# Designing a minibinder against a cyanobacterial PIN domain protein

The target is a PIN domain-containing protein from Cyanophyceae.

Target sequence: MTVSLRCVIDTNICIKLFVADLLTSKVNQLFTHLDDPSVEFFVPDLFYIECANVLWKYVRANLYTAEQVKADLSDLKALRFQVISTKDLISNAVQIGLDYGITAYDGCYVALSEQVKAPLLTLDERLVNSLTGSRFDVRLFTTFSLK

Starting binder sequence: MLSLKEKFDIAKKKAKELKAEKGKEEIGRILLILLRPWKRQVEKNPNNISDEEIEDLDFIYNKAMKYD

Backbone model:
């Protein structure tokens, strides 16, 4: 029996759809799973402004045009995410940050992962290590198996 | 054997068809989203397209063709 893919996606993973990286092929593979309506990708609403800020920095650095970023943001908005309000997450996010020595931003993604009972996929090895042995399901994307 | 340009054009045309087809809108949209940054990246160095970039297009193309 195949369990449908459910995960929390961080900004650094998603941005590689738009900004070429060695991991772009694996990220492309991940996102084609959205063709299956049972697949669920979760993000906090904070995720969108984080993605926008990364792309804004590329425009500021003259690596992208504003028109290119406008198109990328339109594509980002069209991707099927289940969006959870940070208002619902902030108390748990701060407590996790205090308990494990991580930021409230990272704690927000970890809190979301716990709330929706799906692994947080991340490229941040330090975040994974900070939560090793805890109740939280935080997985390094580079070793995450896609099928 | 298809050239990279031919694969891109075929995949893009198929993705647009899928996006306009009821029940296939999501995969059509996703494939178009993957193709735009791919084209942008290869146009930076059109005379030196990497094996990774070739494989990425092959993946997108093969995914699109599964819906024939």
């Amino acid at each position: 029996m195949t369990v449908s893919l459910r995960c929390v996606i961080d900004t650094n993973i998603c941005i590689k759809l738009f900004v070429a990286d060695l991991l772009t092929s694996k990220v492309n593979q991940l996102f084609t799973h959205l063709d299956d309506p049972s697949v669920e990708f979760f993000v906090p609403d904070l995720f969108y402004i984080e993605c926008a800020n990364v792309l804004w920095k590329y425009v500021r650095a003259n690596l992208y045009t504003a028109e290119q970023v406008k198109a990328d943001l339109s594509d980002l908005k069209a991707l099927r995410f289940q969006v959870i309000s940070t208002k619902d997450l902030i108390s748990n996010a701060v407590q996790i940050g205090l308990d494990y020595g991580i930021t409230a931003y990272d704690g927000c993604y970890v809190a979301l992962s716990e709330q929706v009972k799906a692994p947080l996929l991340t490229l941040d090895e330090r975040l994974v290590n900070s939560l090793t042995g805890s109740r939280f399901d935080v997985r390094l994307f580079t070793t995450f198996s896609l099928k | 054997m298809l050239s990279l340009k031919e694969k891109f054009d075929i995949a893009k045309k198929k993705a647009k068809e899928l996006k306009a087809e009821k029940g296939k809108e999501e995969i059509g949209r996703i494939l178009l989203i993957l193709l735009r940054p791919w084209k942008r990246q290869v146009e930076k160095n059109p005379n030196n397209i990497s094996d990774e970039e070739i494989e990425d297009l092959d993946f997108i193309y093969n995914k699109a063709m599964k819906y024939d």

All structures and effects on binding are computed predictions, untested by experiment.

## The target's acidic patch and the N28–T32 surface

Q: Binder R36 contacts target A71 and forms a salt bridge with D75. Binder R40 pairs with target D72, contacts Y64 and Q68, and hydrogen-bonds to the F18 backbone. How does R36N+R40Q compare with the starting design, the first reference?

A: It ranks lower. N36 only grazes target D75, and Q40 grazes Q68. Shorter, neutral side chains cannot form salt bridges, which probably explains the drop.

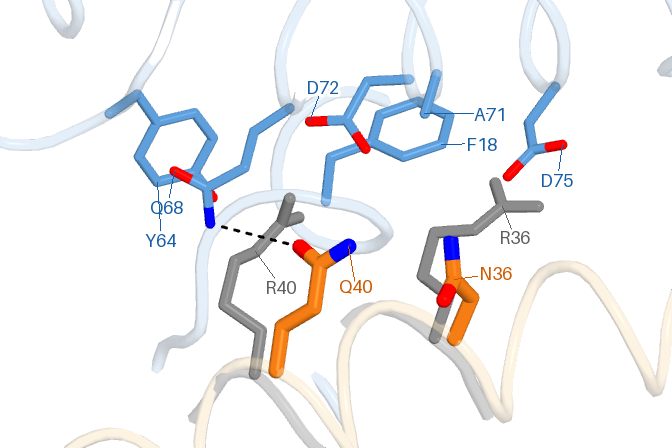
R36N+R40Q near target D72 and D75, with old side chains gray, new ones orange and target residues blue. These views use one predicted model apiece and draw its polar contacts as dashes; the text follows the consensus of the predictions, so the two can differ.

Q: Binder F59 lies against target N28, Q29 and T32. What does F59H do?

A: The design scores below the reference. H59 keeps Q29 and hydrogen-bonds to T32 but loses N28, suggesting that nonpolar coverage is worth more here than a hydrogen bond.

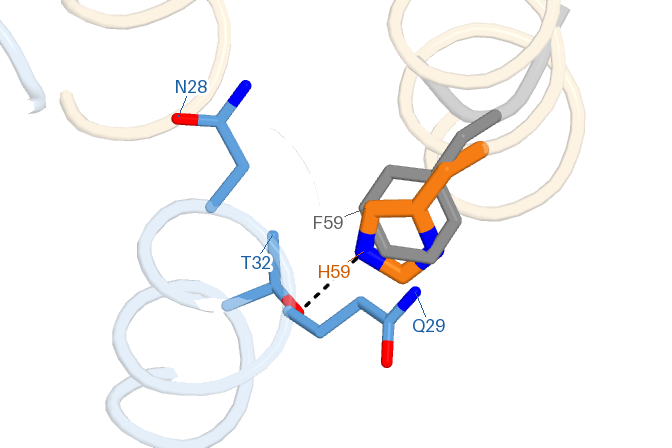
F59H beside target N28, Q29 and T32.

Q: Binder I27 touches target D35, R29 touches A78, L34 touches N28, and E52 grazes L22. How does I27V+R29Y+L34M+E52S fare?

A: It ranks far lower. Y29 gains a hydrogen bond to target D75 and M34 reaches T32, while binder R36 loses target A71. These contacts do not explain so large a drop.

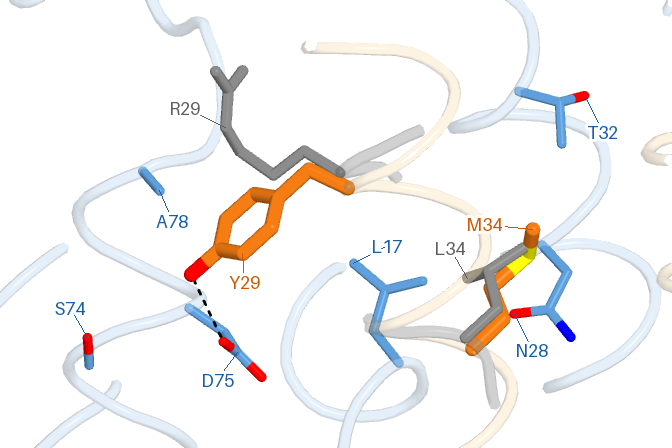
L34M and R29Y near target N28, T32, D75 and A78.

Q: Binder I33 rests on target D75 and L79, beside R36 and its salt bridge. What follows from I33W+R36V?

A: Predicted binding is much worse, and the binder cannot be placed reliably. Tryptophan may crowd the site while valine removes a charge partner for target D75.

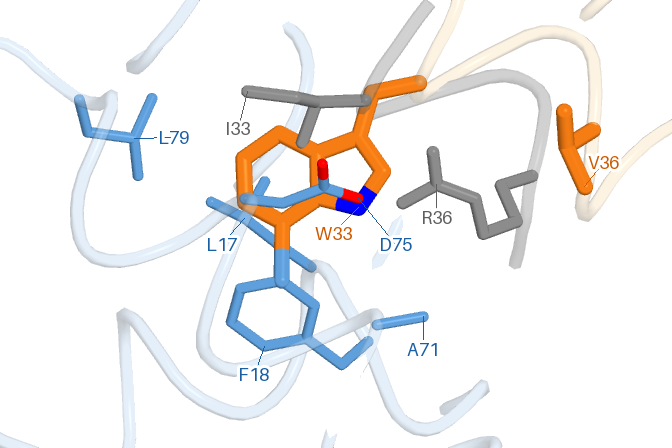
I33W+R36V near target F18, D75 and L79.

## Helix 2 along the target surface

Q: Binder E26 grazes target L34, D35 and R80, and E52 grazes L22. R29 contacts target A78, and R40 pairs with D72. How does E26Y+R29F+R40F+E52V rank?

A: Far below the reference. Y26 and F29 add contacts around target A78–R80, but F40 finds no steady partner, and binder I30 and P37 lose packing. The missing salt bridge plausibly contributes.

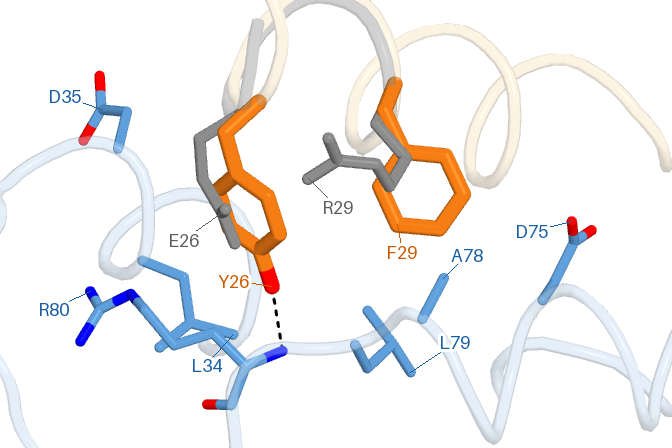
E26Y and R29F near target L34, D75 and R80.

Q: Binder E26 skims target L34, D35 and R80, while P37 touches F18. What about E26Q+P37A?

A: This design ranks higher and becomes the reference. Q26 hydrogen-bonds to the backbone of target A78 and R80, A37 keeps F18, and binder R29 gains a salt bridge to target D75. Glutamine can donate hydrogen bonds and alanine suits a helix better than proline, so either may help.

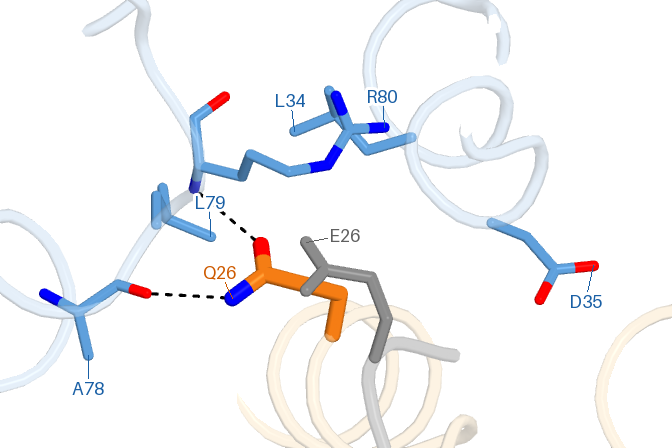
E26Q beside target A78, L79 and R80.

Q: Binder I30 contacts target F31, T32, L34 and L79, and I33 contacts L17, F18, D75 and L79. Binder R36 now pairs with target D72 and D75, while I60 has no steady partner. How does I30L+I33Q+R36V+I60V compare?

A: It is far inferior by the score, with no dependable binding pose. Disturbing hydrophobic packing and salt bridges together is a likely cause.

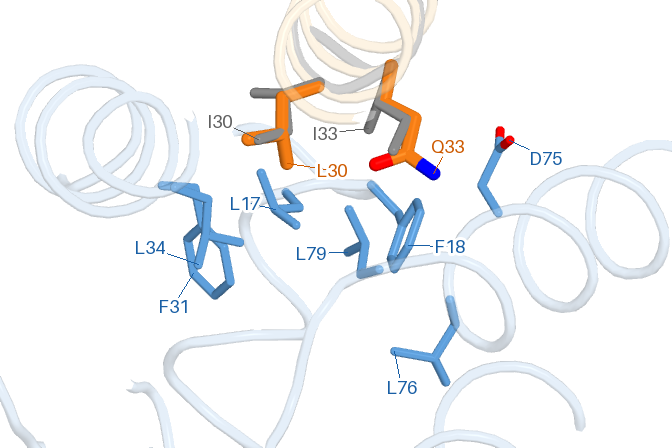
I30L and I33Q, overlaid on the reference pose, near target F18, F31 and L79.

Q: Binder I30 sits against target F31, T32, L34 and L79. What does I30V do alone?

A: It scores above the reference and is carried forward. V30 keeps only target F31 and T32. Since contacts shrink, the smaller side chain may simply fit this spot more comfortably.

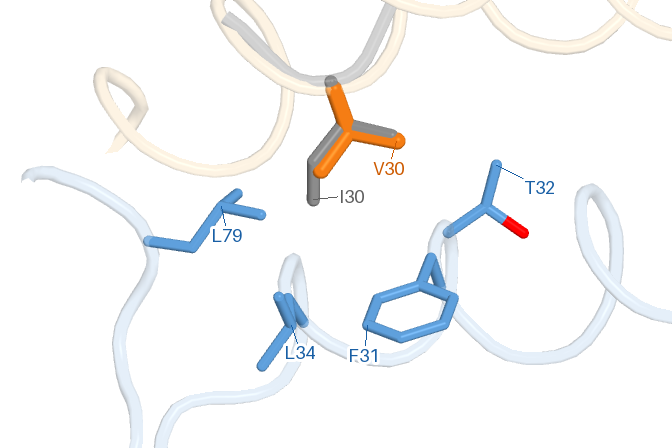
I30V beside target F31, T32, L34 and L79.

Q: Binder L31 grazes target T32, I33 covers L17, F18, D75 and L79, Q41 touches A20, and F59 covers N28, Q29 and T32. What is the effect of L31V+I33T+Q41E+F59N?

A: The design is predicted to bind much worse. T33 hydrogen-bonds to target D75 but loses L79, and N59 retains none of its packing, bonding to S25 instead. The new polar contacts apparently fail to replace hydrophobic coverage.

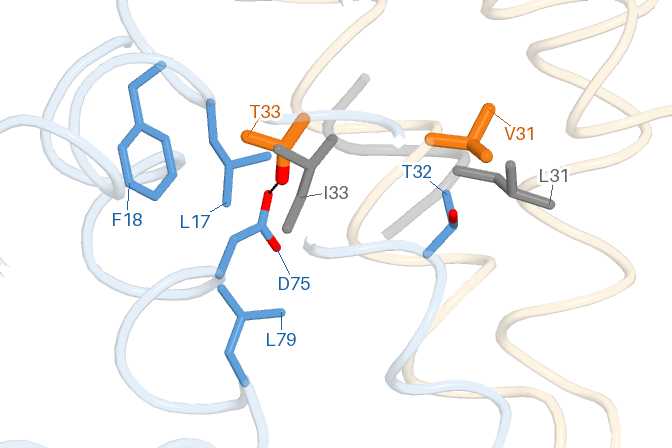
I33T and L31V near target F18, T32 and D75.

## The acidic residues D35, D72 and D75

Q: Binder K24 grazes target D35, while R40 engages Q68, D72 and the F18 backbone. How does K24H+R40Y fare?

A: It ranks much lower. H24 still only brushes target D35, and Y40 keeps just Q68. Losing arginine's polar interactions is the likelier cause.

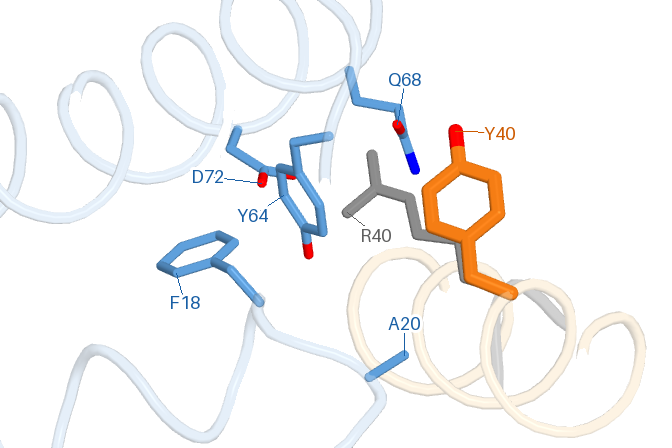
R40Y near target F18, Q68 and D72.

Q: Binder R36 touches target A71 and pairs with D72 and D75. What happens with R36H?

A: The design is inferior by the score. H36 makes no lasting target contact. This lone substitution suggests that the position needs arginine's reach and positive charge.

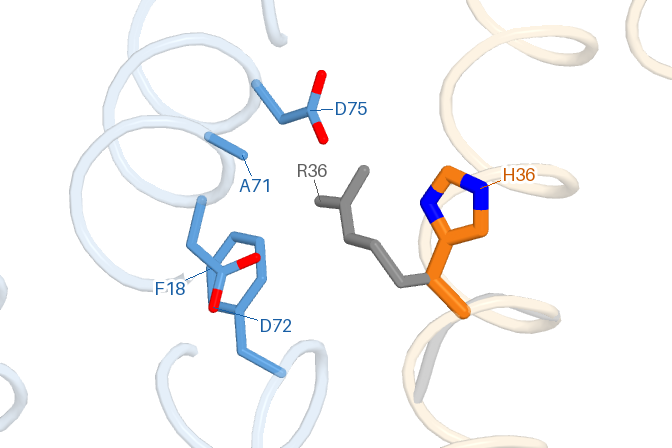
R36H near target A71, D72 and D75.

## Helix 3 and the edges of the interface

Q: Binder S3 has no steady contact, K24 grazes target D35, L34 rests on L17 and N28, and D56 skims T24, S25 and N28. How does S3T+K24H+L34G+D56L compare?

A: It ranks far higher and becomes the reference. H24 hydrogen-bonds to target D35, L56 packs against T24 and S25, and G34 barely meets N28. The binder's V30 backbone now bonds to target N28, and binder E52 and E55 gain packing, although R40 loses its bond to target F18. Glycine may let the helix settle closer while leucine adds nonpolar coverage, but no substitution is isolated.

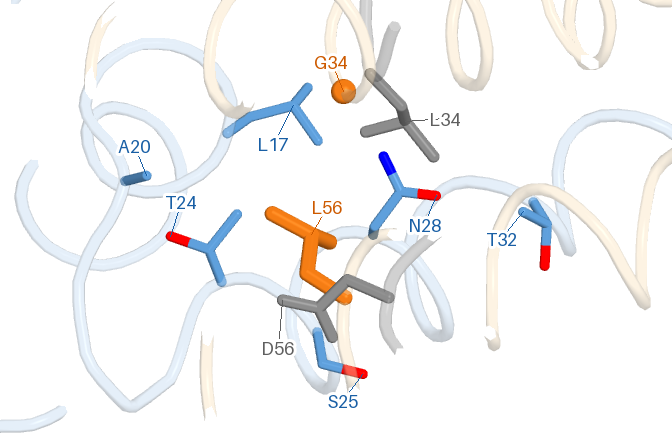
D56L and L34G near target L17, T24, S25 and N28.

Q: Binder I27 contacts target T32 and D35, and I60 grazes N28. What does I27H+I60Y do?

A: It scores far below the reference. Y60 packs against target N28, and binder residues 25–27 make backbone hydrogen bonds to D35. However, H24 loses its bond to target D35 and Q26 loses R80, so the larger rings may shift this end of the binder unfavorably.

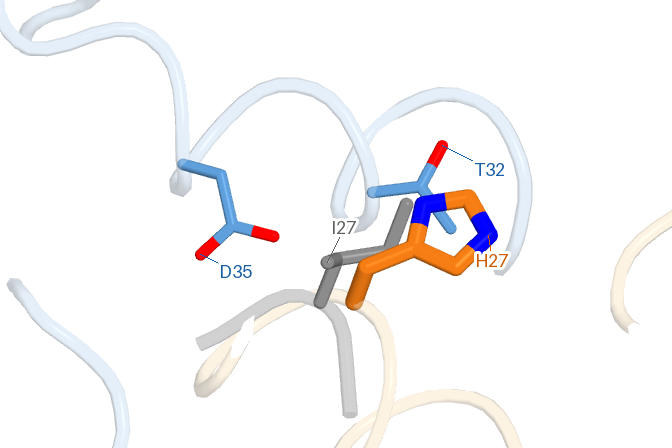
I27H beside target T32 and D35.

Q: Binder Q41 touches target A20, and K63 touches T32. How does Q41N+K63L rank?

A: Lower than the reference. Both keep their partners, but binder V30 loses target N28 and T32, and binder E55 loses target S25. The cost may therefore be indirect.

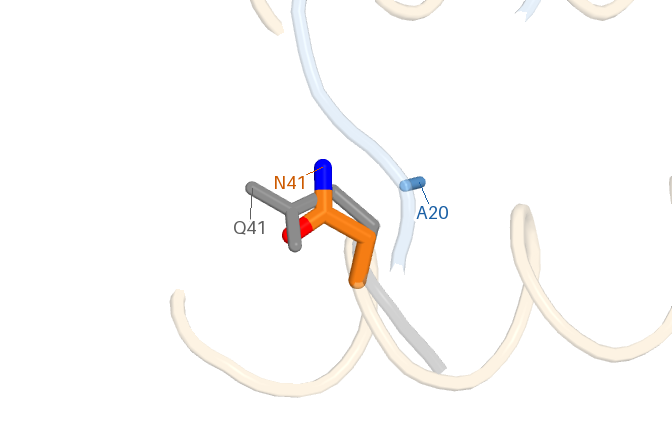
Q41N beside target A20.

Q: Binder H24 and Y67 hydrogen-bond to target D35, V30 contacts N28, F31 and T32, and R40 engages Y64, Q68 and D72. What comes of H24K+V30Y+R40L+Y67K?

A: Predicted binding is far worse. Neither lysine holds target D35, L40 cannot pair with D72, and Y30 keeps F31 and T32 without the backbone bond to N28. Lost polar contacts and extra bulk could both contribute.

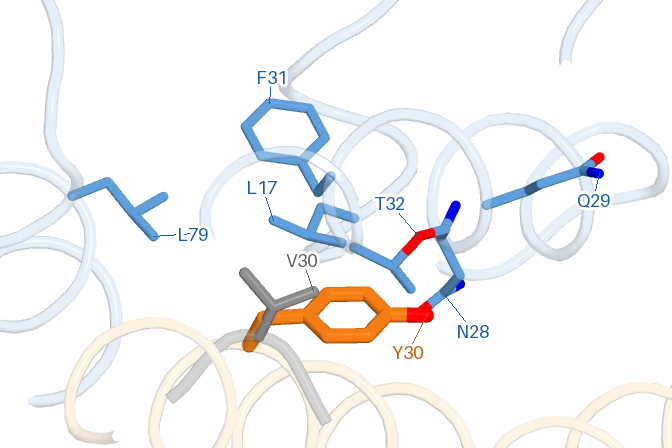
V30Y near target N28, F31 and T32.

Q: Binder H24 bonds to target D35, and F59 covers N28, Q29 and T32. How does H24F+F59L fare?

A: It ranks about level, and the reference stays. F24 loses target D35, but binder K63 gains a salt bridge there. L59 covers target S25, N28 and Q29, suggesting that another hydrophobic side chain can serve.

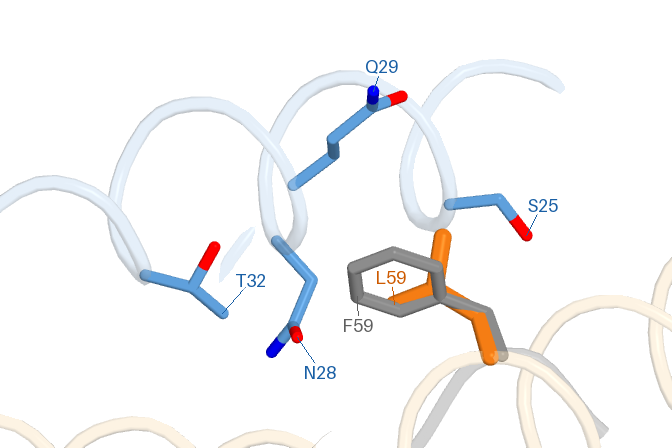
F59L beside target S25, N28, Q29 and T32.

## What this target wants from a binder

The best design carries S3T+K24H+E26Q+I30V+L34G+P37A+D56L and ranks far above the start, with a confidently predicted interface.

Its sequence: MLTLKEKFDIAKKKAKELKAEKGHEQIGRVLLIGLRAWKRQVEKNPNNISDEEIELLDFIYNKAMKYD

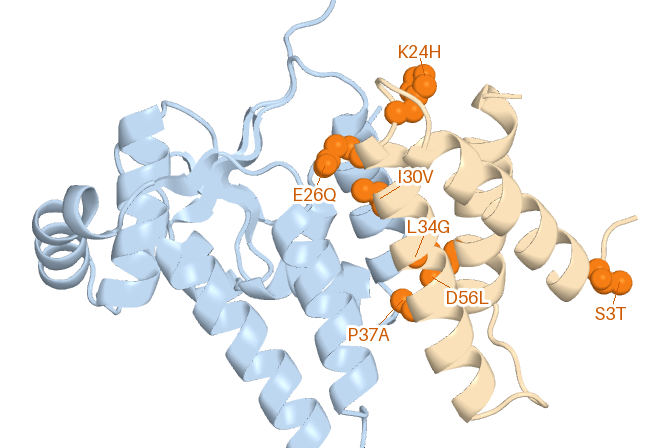
The final complex, with the target pale blue, the binder pale orange and side chains changed from the start as orange spheres.

The predictions favor arginines at binder positions 29, 36 and 40, facing target D72 and D75. The evidence is clearest at 36, since 29 and 40 change only alongside other positions.

They also favor modest hydrophobic side chains on helix 2: valine at 30 against target F31 and T32, and isoleucine at 33 against L17, F18 and L79. On helix 3, leucine at 56 and phenylalanine, or possibly leucine, at 59 cover the target's T24–T32 surface. Binder Q26, bonded to the target backbone, and small residues at 34 and 37 are favored as parts of combined substitutions. Binder H24 and Y67 hold target D35, though the H24 bond appears replaceable.

The predictions disfavor designs that remove the arginines, put polar residues at 33 or 59, or place bulky rings at 27, 30 or 33. Added hydrogen bonds alone do not ensure a higher rank.